The target is the anti-sigma factor antagonist from a Solirubrobacterales bacterium.

Target sequence: MREEAAITVQDNLRVQVQVQDGLILLAVSGELDLASAPMLAEQLQRADEVDADVVLVDLRELDFMDSTGLHLLLKAHKRAQELGRRFVLVKGNKQIERLLSLTGVDEKLVIVDSPEELPSD

Starting minibinder: HLSKKEAEKEFKKELEKLVKKLKKVKGKDKKKERELKKEISALVKNEARKDPESAYRHSIYLYKNL

Predicted complex (target, then binder):
């Protein structure tokens, strides 16, 4: 199977995972908070299982995120750096962007406007 | 007419109370643990609507203590 798509829903968070050609894409929707973060963390560990070169987390449909979600994304970024992988976010709505800006996280992570803008390198 | 600072103090106080309860049941009662996590998430979400900086500052406390 060159592509794998799976959907997991728990605690008001939905994660759709697609795997193709060294890329794992996690499309998240709903609410990423203390209750739901463990489920996304589990899905992010699949990058190790599929030996991904690029981890893409798509925030476009995410309605809410708190500092628990932010810490999860920063930890995933650090893990990707340790393993030589690229970690990229697709930009979320204005509320999500404001949180990233207020915390300075947007200065630490690679953020693109759409998955098609993902640099090849 | 409570001040923004007084409202933030009440949010912090309630958050600390819930986190303390969560720590007492963590690893002992999975159902109660899940319920408290949802309650904390709702509290933080409500604060984020009216004062995003307050919600962020104090939800870091949550992460640090769990």
């Amino acid at each position: 199977m060159r592509e794998e798509a799976a959907i997991t829903v728990q605690d008001n968070l939905r994660v759709q995972v697609q795997v193709q050609d060294g890329l794992i894409l996690l499309a998240v929707s709903g609410e990423l908070d203390l209750a739901s973060a463990p489920m996304l963390a589990e899905q992010l560990q699949r990058a190790d299982e599929v030996d991904a070169d690029v981890v893409l987390v798509d925030l476009r449909e995410l309605d809410f995120m708190d500092s628990t979600g932010l810490h999860l994304l920063l930890k995933a970024h650090k893990r990707a750096q340790e393993l030589g992988r690229r970690f990229v976010l697709v930009k979320g709505n204005k509320q999500i962007e404001r949180l990233l800006s207020l915390t300075g996280v947007d200065e630490k992570l690679v953020i693109v406007d759409s998955p098609e803008e993902l640099p090849s390198d | 007419h409570l001040s923004k600072k007084e409202a933030e103090k009440e949010f912090k106080k309630e958050l600390e109370k819930l986190v303390k309860k969560l720590k007492k049941v963590k690893g002992k009662d999975k159902k109660k643990e899940r319920e408290l996590k949802k309650e904390i998430s709702a509290l933080v979400k409500n604060e984020a609507r009216k004062d995003p900086e307050s919600a962020y500052r104090h939800s870091i406390y949550l992460y640090k203590n769990l």

Every structure and binding outcome here comes from prediction, and none has been measured.

How does the starting binder fare with V44→L + K45→Y in helix 2 and S59→A in helix 3?

Prediction: The variant ranks worse and has no reliable pose. Binder K45 lay against target F64 and formed a salt bridge with target E31, which tyrosine cannot do. Alanine lacks the hydroxyl that bonded S59 to target S67, while binder V44 only grazed target D66. Either polar loss could matter. The starting design remains the running best.

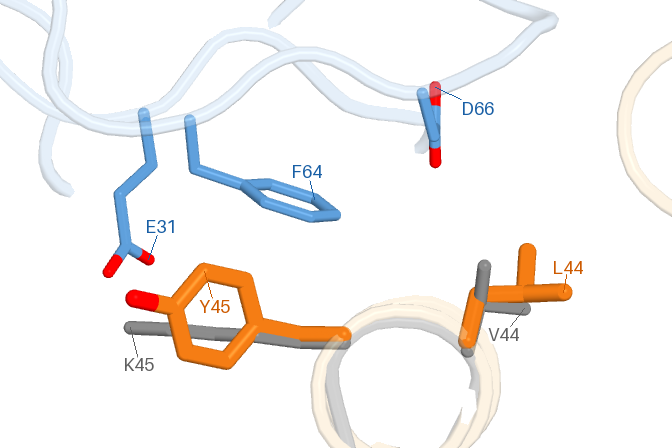
K45→Y and V44→L are overlaid on the earlier pose near target E31, F64 and D66, with old side chains gray, new ones orange and target residues blue. These views use one predicted model apiece and draw its polar contacts as dashes; a bond that most other predictions lack is treated as absent in the text.

What happens with Y56→L + S59→T + I60→W, all in the binder's helix 3?

Prediction: Predicted affinity increases, and this variant becomes the running best. Binder L56 keeps tyrosine's contacts with target S67, L99 and T103 but gives up L70, and T59 preserves a hydrogen bond to S67. Where I60 offered only a backbone hydrogen bond to S67, W60 spreads over target S67, L70, H71, L74 and T103, its backbone now bonding to H71. Binder Y63 trades target H71 for T68, and binder K64 picks up H71. A broad ring plausibly suits this partly hydrophobic patch, though the three swaps share the credit.

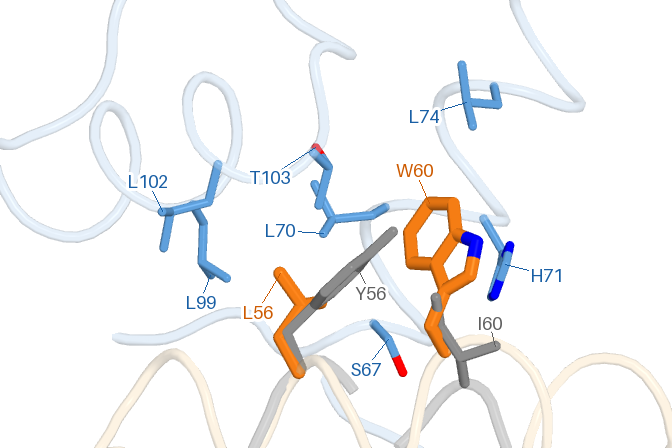
Y56→L and I60→W appear with target S67, L70, H71, L74, L99, L102 and T103.

Where does L22→M + K45→E + K64→H, one swap in each binder helix, rank?

Prediction: It ranks far worse than the running best, and the complex becomes uncertain. Binder L22 only brushed target L34, and K64 rested on target H71. The likeliest problem is E45, which replaces the salt bridge to target E31 with two neighboring negative charges.

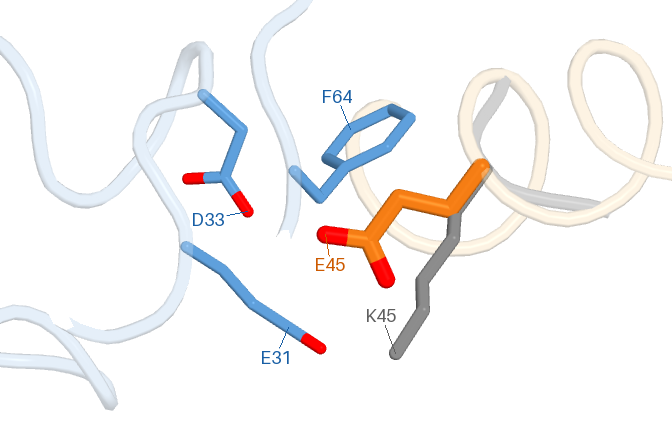
K45→E is laid onto the earlier pose beside target E31, D33 and F64.

What is the effect of R34→K in helix 2 with Y63→A + K64→M in helix 3?

Prediction: The ranking is essentially unchanged, so the running best stays. Binder R34's salt bridge with target D11 fades to a light touch on Q10 and D11. Binder Y63 met target L34, S67 and T68, whereas A63 meets S67 and H71, and M64 keeps the H71 contact. Target L102 passes from binder E53 to L56. The ring at 63 seems dispensable, although gains and losses may cancel.

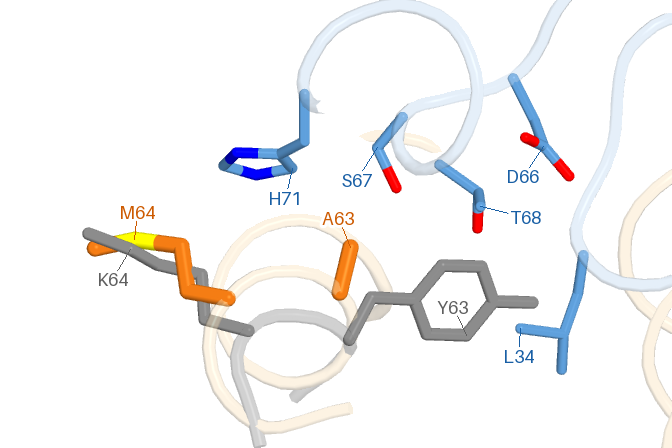
Y63→A and K64→M are shown with target L34, D66, S67, T68 and H71.

How does K5→E in helix 1 perform alongside T59→A + K64→N in helix 3?

Prediction: This variant underperforms badly in silico, with no dependable placement on the target. Binder K5 had no lasting contact, K64 touched target H71, and T59 hydrogen-bonded to target S67. Alanine at 59 has again accompanied a lost pose, which suggests the hydroxyl matters without isolating it.

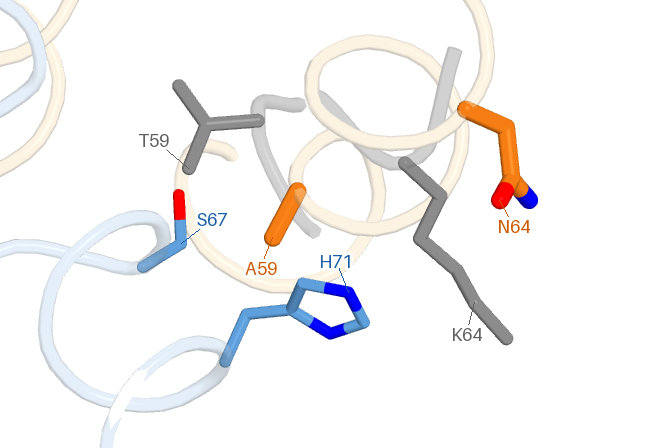
T59→A and K64→N are shown near target S67 and H71.

What follows from K37→V + I40→K + V44→Y along the binder's helix 2?

Prediction: Predicted affinity decreases sharply, and the pose is unresolved. Binder K37 lay across target L34 and A35, I40 against L34, and V44 just within reach of target D66. Shortening one side chain and charging another may spoil the nonpolar cover over L34, and tyrosine adds bulk nearby.

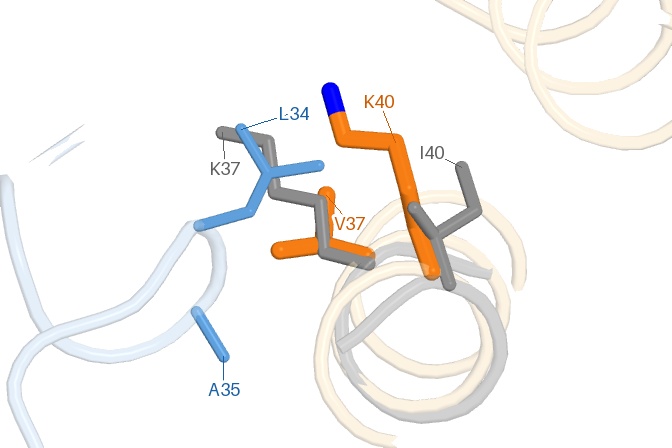
K37→V and I40→K are superimposed on the earlier pose at target L34 and A35.

What does K45→L alone do in helix 2?

Prediction: The variant is predicted to bind far worse and has no trustworthy pose. Leucine could in principle replace lysine's nonpolar contact with target F64, but it cannot pair with target E31. This single swap points to lysine's charge and reach as important.

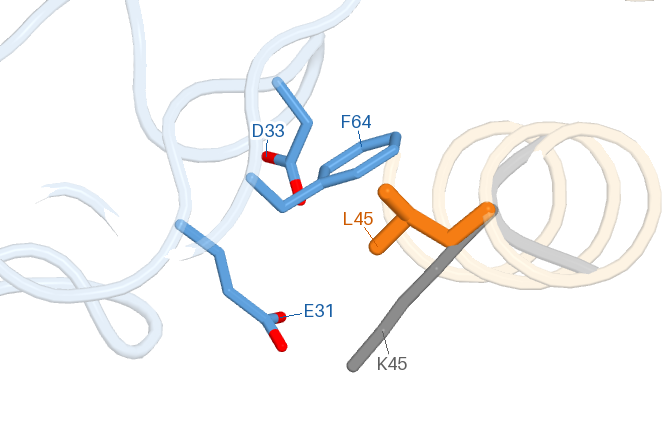
K45→L is set on the earlier pose with target E31, D33 and F64.

How does L22→I + K37→F + W60→Y, spread over all three binder helices, compare?

Prediction: It is far inferior by the score, and its position on the target is uncertain. Binder L22 skimmed target L34, and K37 covered target L34 and A35. Tyrosine is smaller and may not span the patch from target S67 to T103 as W60 did, but the other swaps could also be responsible.

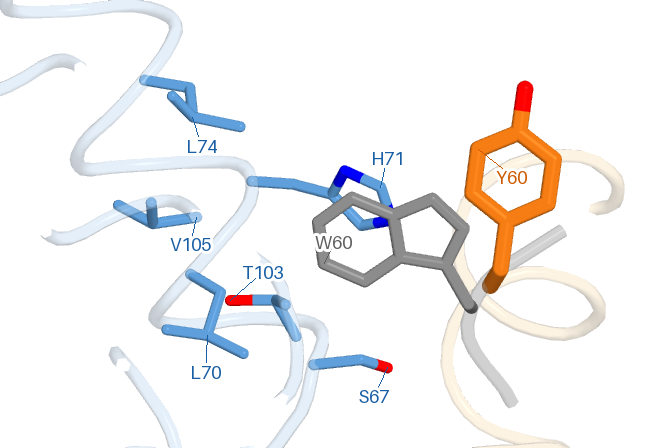
W60→Y is overlaid on the earlier pose among target S67, L70, H71, L74, T103 and V105.

What comes of K38→M + K45→V in helix 2 and E53→K in helix 3?

Prediction: The result ranks far worse, with no convincing complex. Two salt-bridging charges go at once: binder K38 paired with target D11, and K45 with target E31. Binder E53, which touched target L102, also reverses charge. Given the leucine result, losing K45 may be explanation enough.

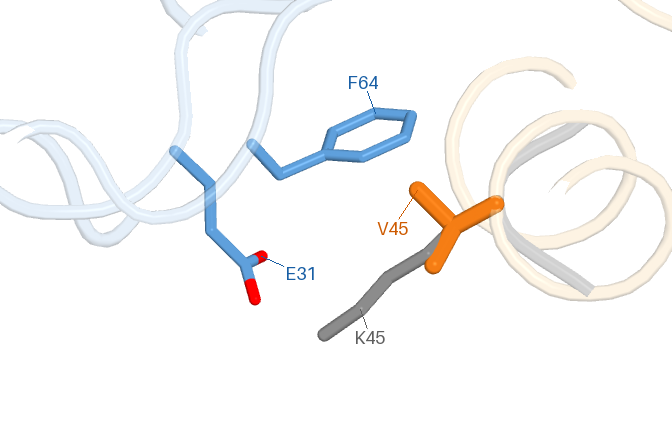
K45→V is placed on the earlier pose next to target E31 and F64.

How does the binder respond to I40→E in helix 2 with Y63→F in helix 3?

Prediction: Predicted affinity falls steeply, and no pose is well supported. Binder I40 and Y63 both touched target L34, with Y63 also reaching S67 and T68. Since alanine was tolerated at 63, suspicion falls mainly on placing glutamate against the target's leucine.

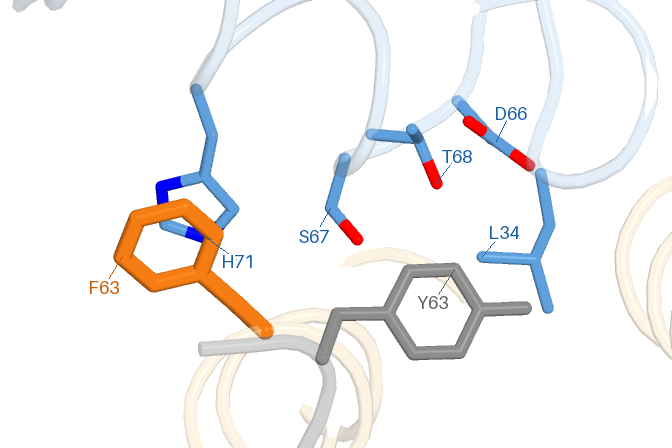
Y63→F is laid onto the earlier pose near target L34, D66, S67, T68 and H71.

Where does S41→R + K45→Y in helix 2 stand?

Prediction: It underperforms the running best by a wide margin, without a credible pose. Binder S41 sat against target D33 and hydrogen-bonded to the backbone of target L34 and A35. Arginine is probably too long for that close fit, despite the nearby acid, and tyrosine again forfeits K45's salt bridge with target E31.

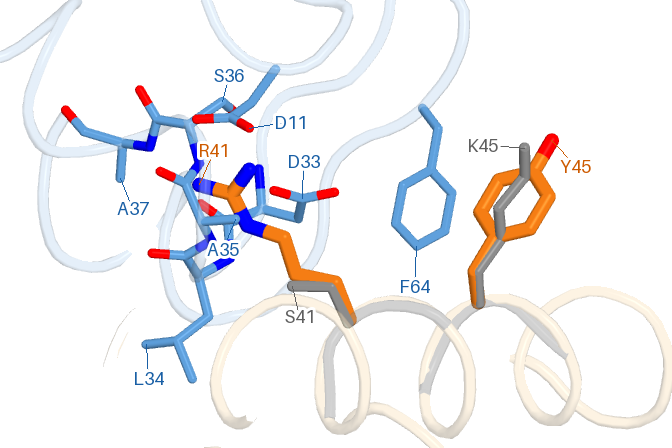
S41→R and K45→Y are superimposed on the earlier pose near target D11, D33, L34, A35 and F64.

What about R34→Y + I40→N + K45→G, also in helix 2?

Prediction: The variant is predicted to bind much worse and cannot be placed reliably. Binder R34 and K45 lose the charges that paired with target D11 and E31, and a polar amide replaces I40 beside target L34. Glycine also tends to destabilize helices, so several causes are plausible.

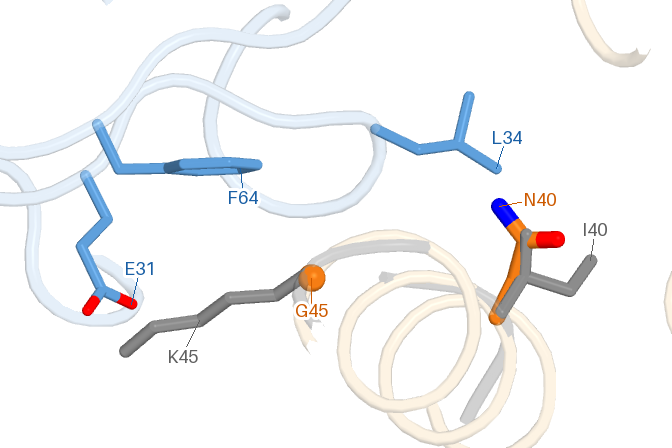
K45→G and I40→N are overlaid on the earlier pose with target E31, L34 and F64.

How does K50→Q in helix 2 fare with Y63→E in helix 3?

Prediction: The pair outperforms in silico and is carried into the running best. Binder position 50 has no steady contact before or after. E63 gives up tyrosine's contacts with target L34, S67 and T68 and only grazes H71, which binder K64 leaves. Meanwhile, binder S41 gains a hydrogen bond to target D33, V44 settles against target D66, and L56 reaches target L102. Removing the ring may let the helices seat more closely, but neither swap is tested alone.

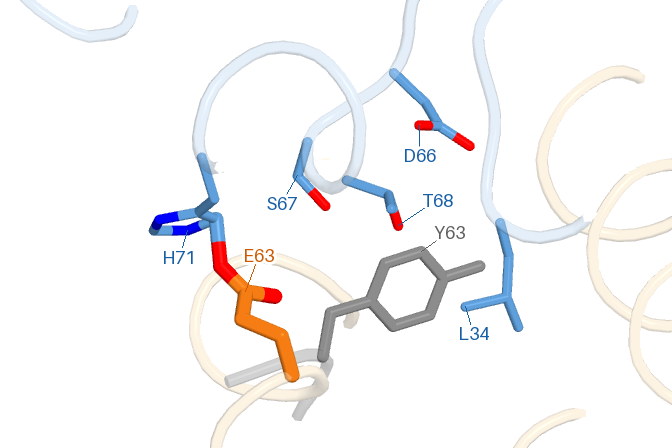
Y63→E is shown with target L34, D66, S67, T68 and H71.

What does K64→Q alone do in helix 3?

Prediction: This variant is superior by the score and takes over as the running best. Neither lysine nor glutamine holds a steady target contact here, so local contacts do not explain the gain. The effect may be indirect, as binder R34 gains contact with target Q10, and binder L56 with target S67.

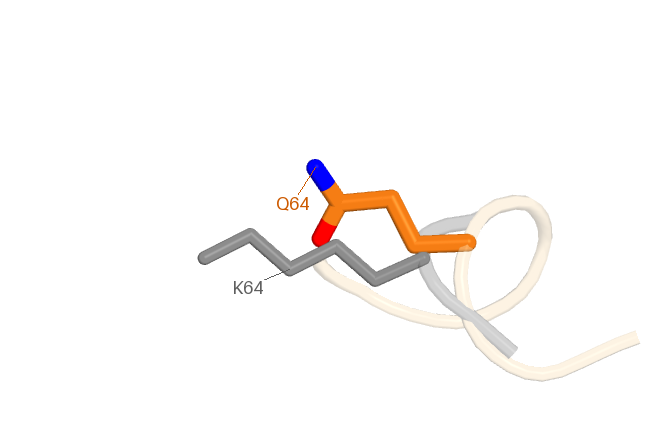
K64→Q is shown with no target residue close enough to draw.

What is the effect of S41→W in helix 2?

Prediction: Predicted affinity decreases greatly, and the binding mode becomes uncertain. Binder S41 hydrogen-bonded to target D33 and to the backbone of L34 and A35. Tryptophan removes the hydroxyl and adds considerable bulk. Together with the arginine variant, this suggests a site suited to a small polar side chain.

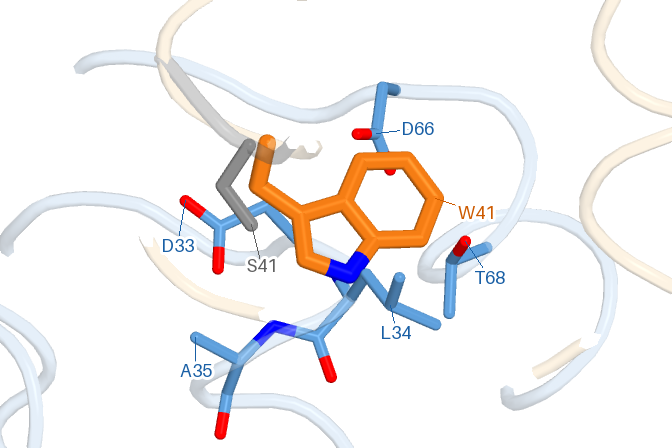
S41→W is set on the earlier pose among target D33, L34, A35, D66 and T68.

How does L22→M in helix 1 perform with K37→F + I40→R in helix 2?

Prediction: It ranks far worse. All three positions keep their partners: binder M22 brushes target L34, F37 covers L34 and A35, and R40 lies against L34. Binder W60 gains target L74, but R34 leaves target Q10, V44 leaves target D66, and S41 loses its hydrogen bond to target D33. The larger side chains may unseat helix 2, and arginine is probably a poor neighbor for leucine.

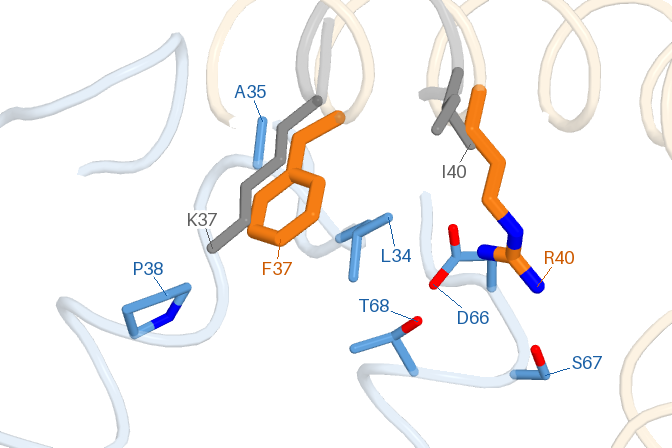
K37→F and I40→R appear with target L34, A35, P38, D66, S67 and T68.

What happens with W60→I alone in helix 3?

Prediction: The variant is predicted to bind worse, so W60 stays. Binder I60 keeps the contact and backbone hydrogen bond with target H71 but loses S67, L70 and T103. Binder L56 also loses target S67 and L99, and R34 loses target Q10. This isolated swap supports the idea that tryptophan's breadth helps seat helix 3.

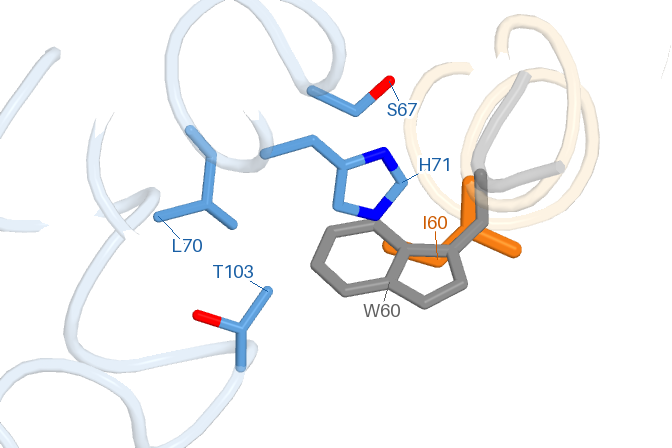
W60→I is shown with target S67, L70, H71 and T103.

The best design overall carries K50→Q + Y56→L + S59→T + I60→W + Y63→E + K64→Q. It ranks far better than the start, and its interface is predicted with confidence.

Final minibinder: HLSKKEAEKEFKKELEKLVKKLKKVKGKDKKKERELKKEISALVKNEARQDPESALRHTWYLEQNL

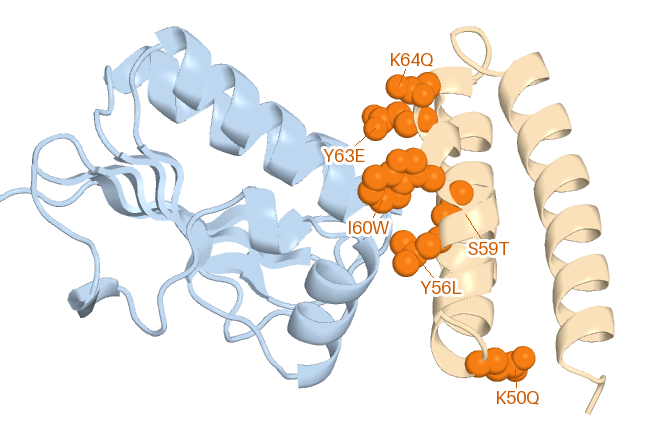
The whole final complex has the target in pale blue, the binder in pale orange and side chains that differ from the start as orange spheres.

On the binder's helix 2, the predictions favor lysine at 45 against target E31 and F64, and a small hydroxyl side chain at 41 for target D33 and the L34 and A35 backbone. Binder K37 and a hydrophobic I40 cover target L34, while R34 and K38 pair with target D11, although these four positions are only changed in combinations.

On helix 3, they favor tryptophan at 60 across target S67, L70, H71 and T103. The best design supports it with a hydroxyl at 59 for target S67 and leucine at 56 against target L99, L102 and T103. Binder positions 63 and 64 need little direct contact and do well as glutamate and glutamine. The predictions disfavor replacing binder K45, adding bulk at 41 or shrinking W60 and, less certainly, removing the hydroxyl at 59 or putting a polar or charged side chain at 40.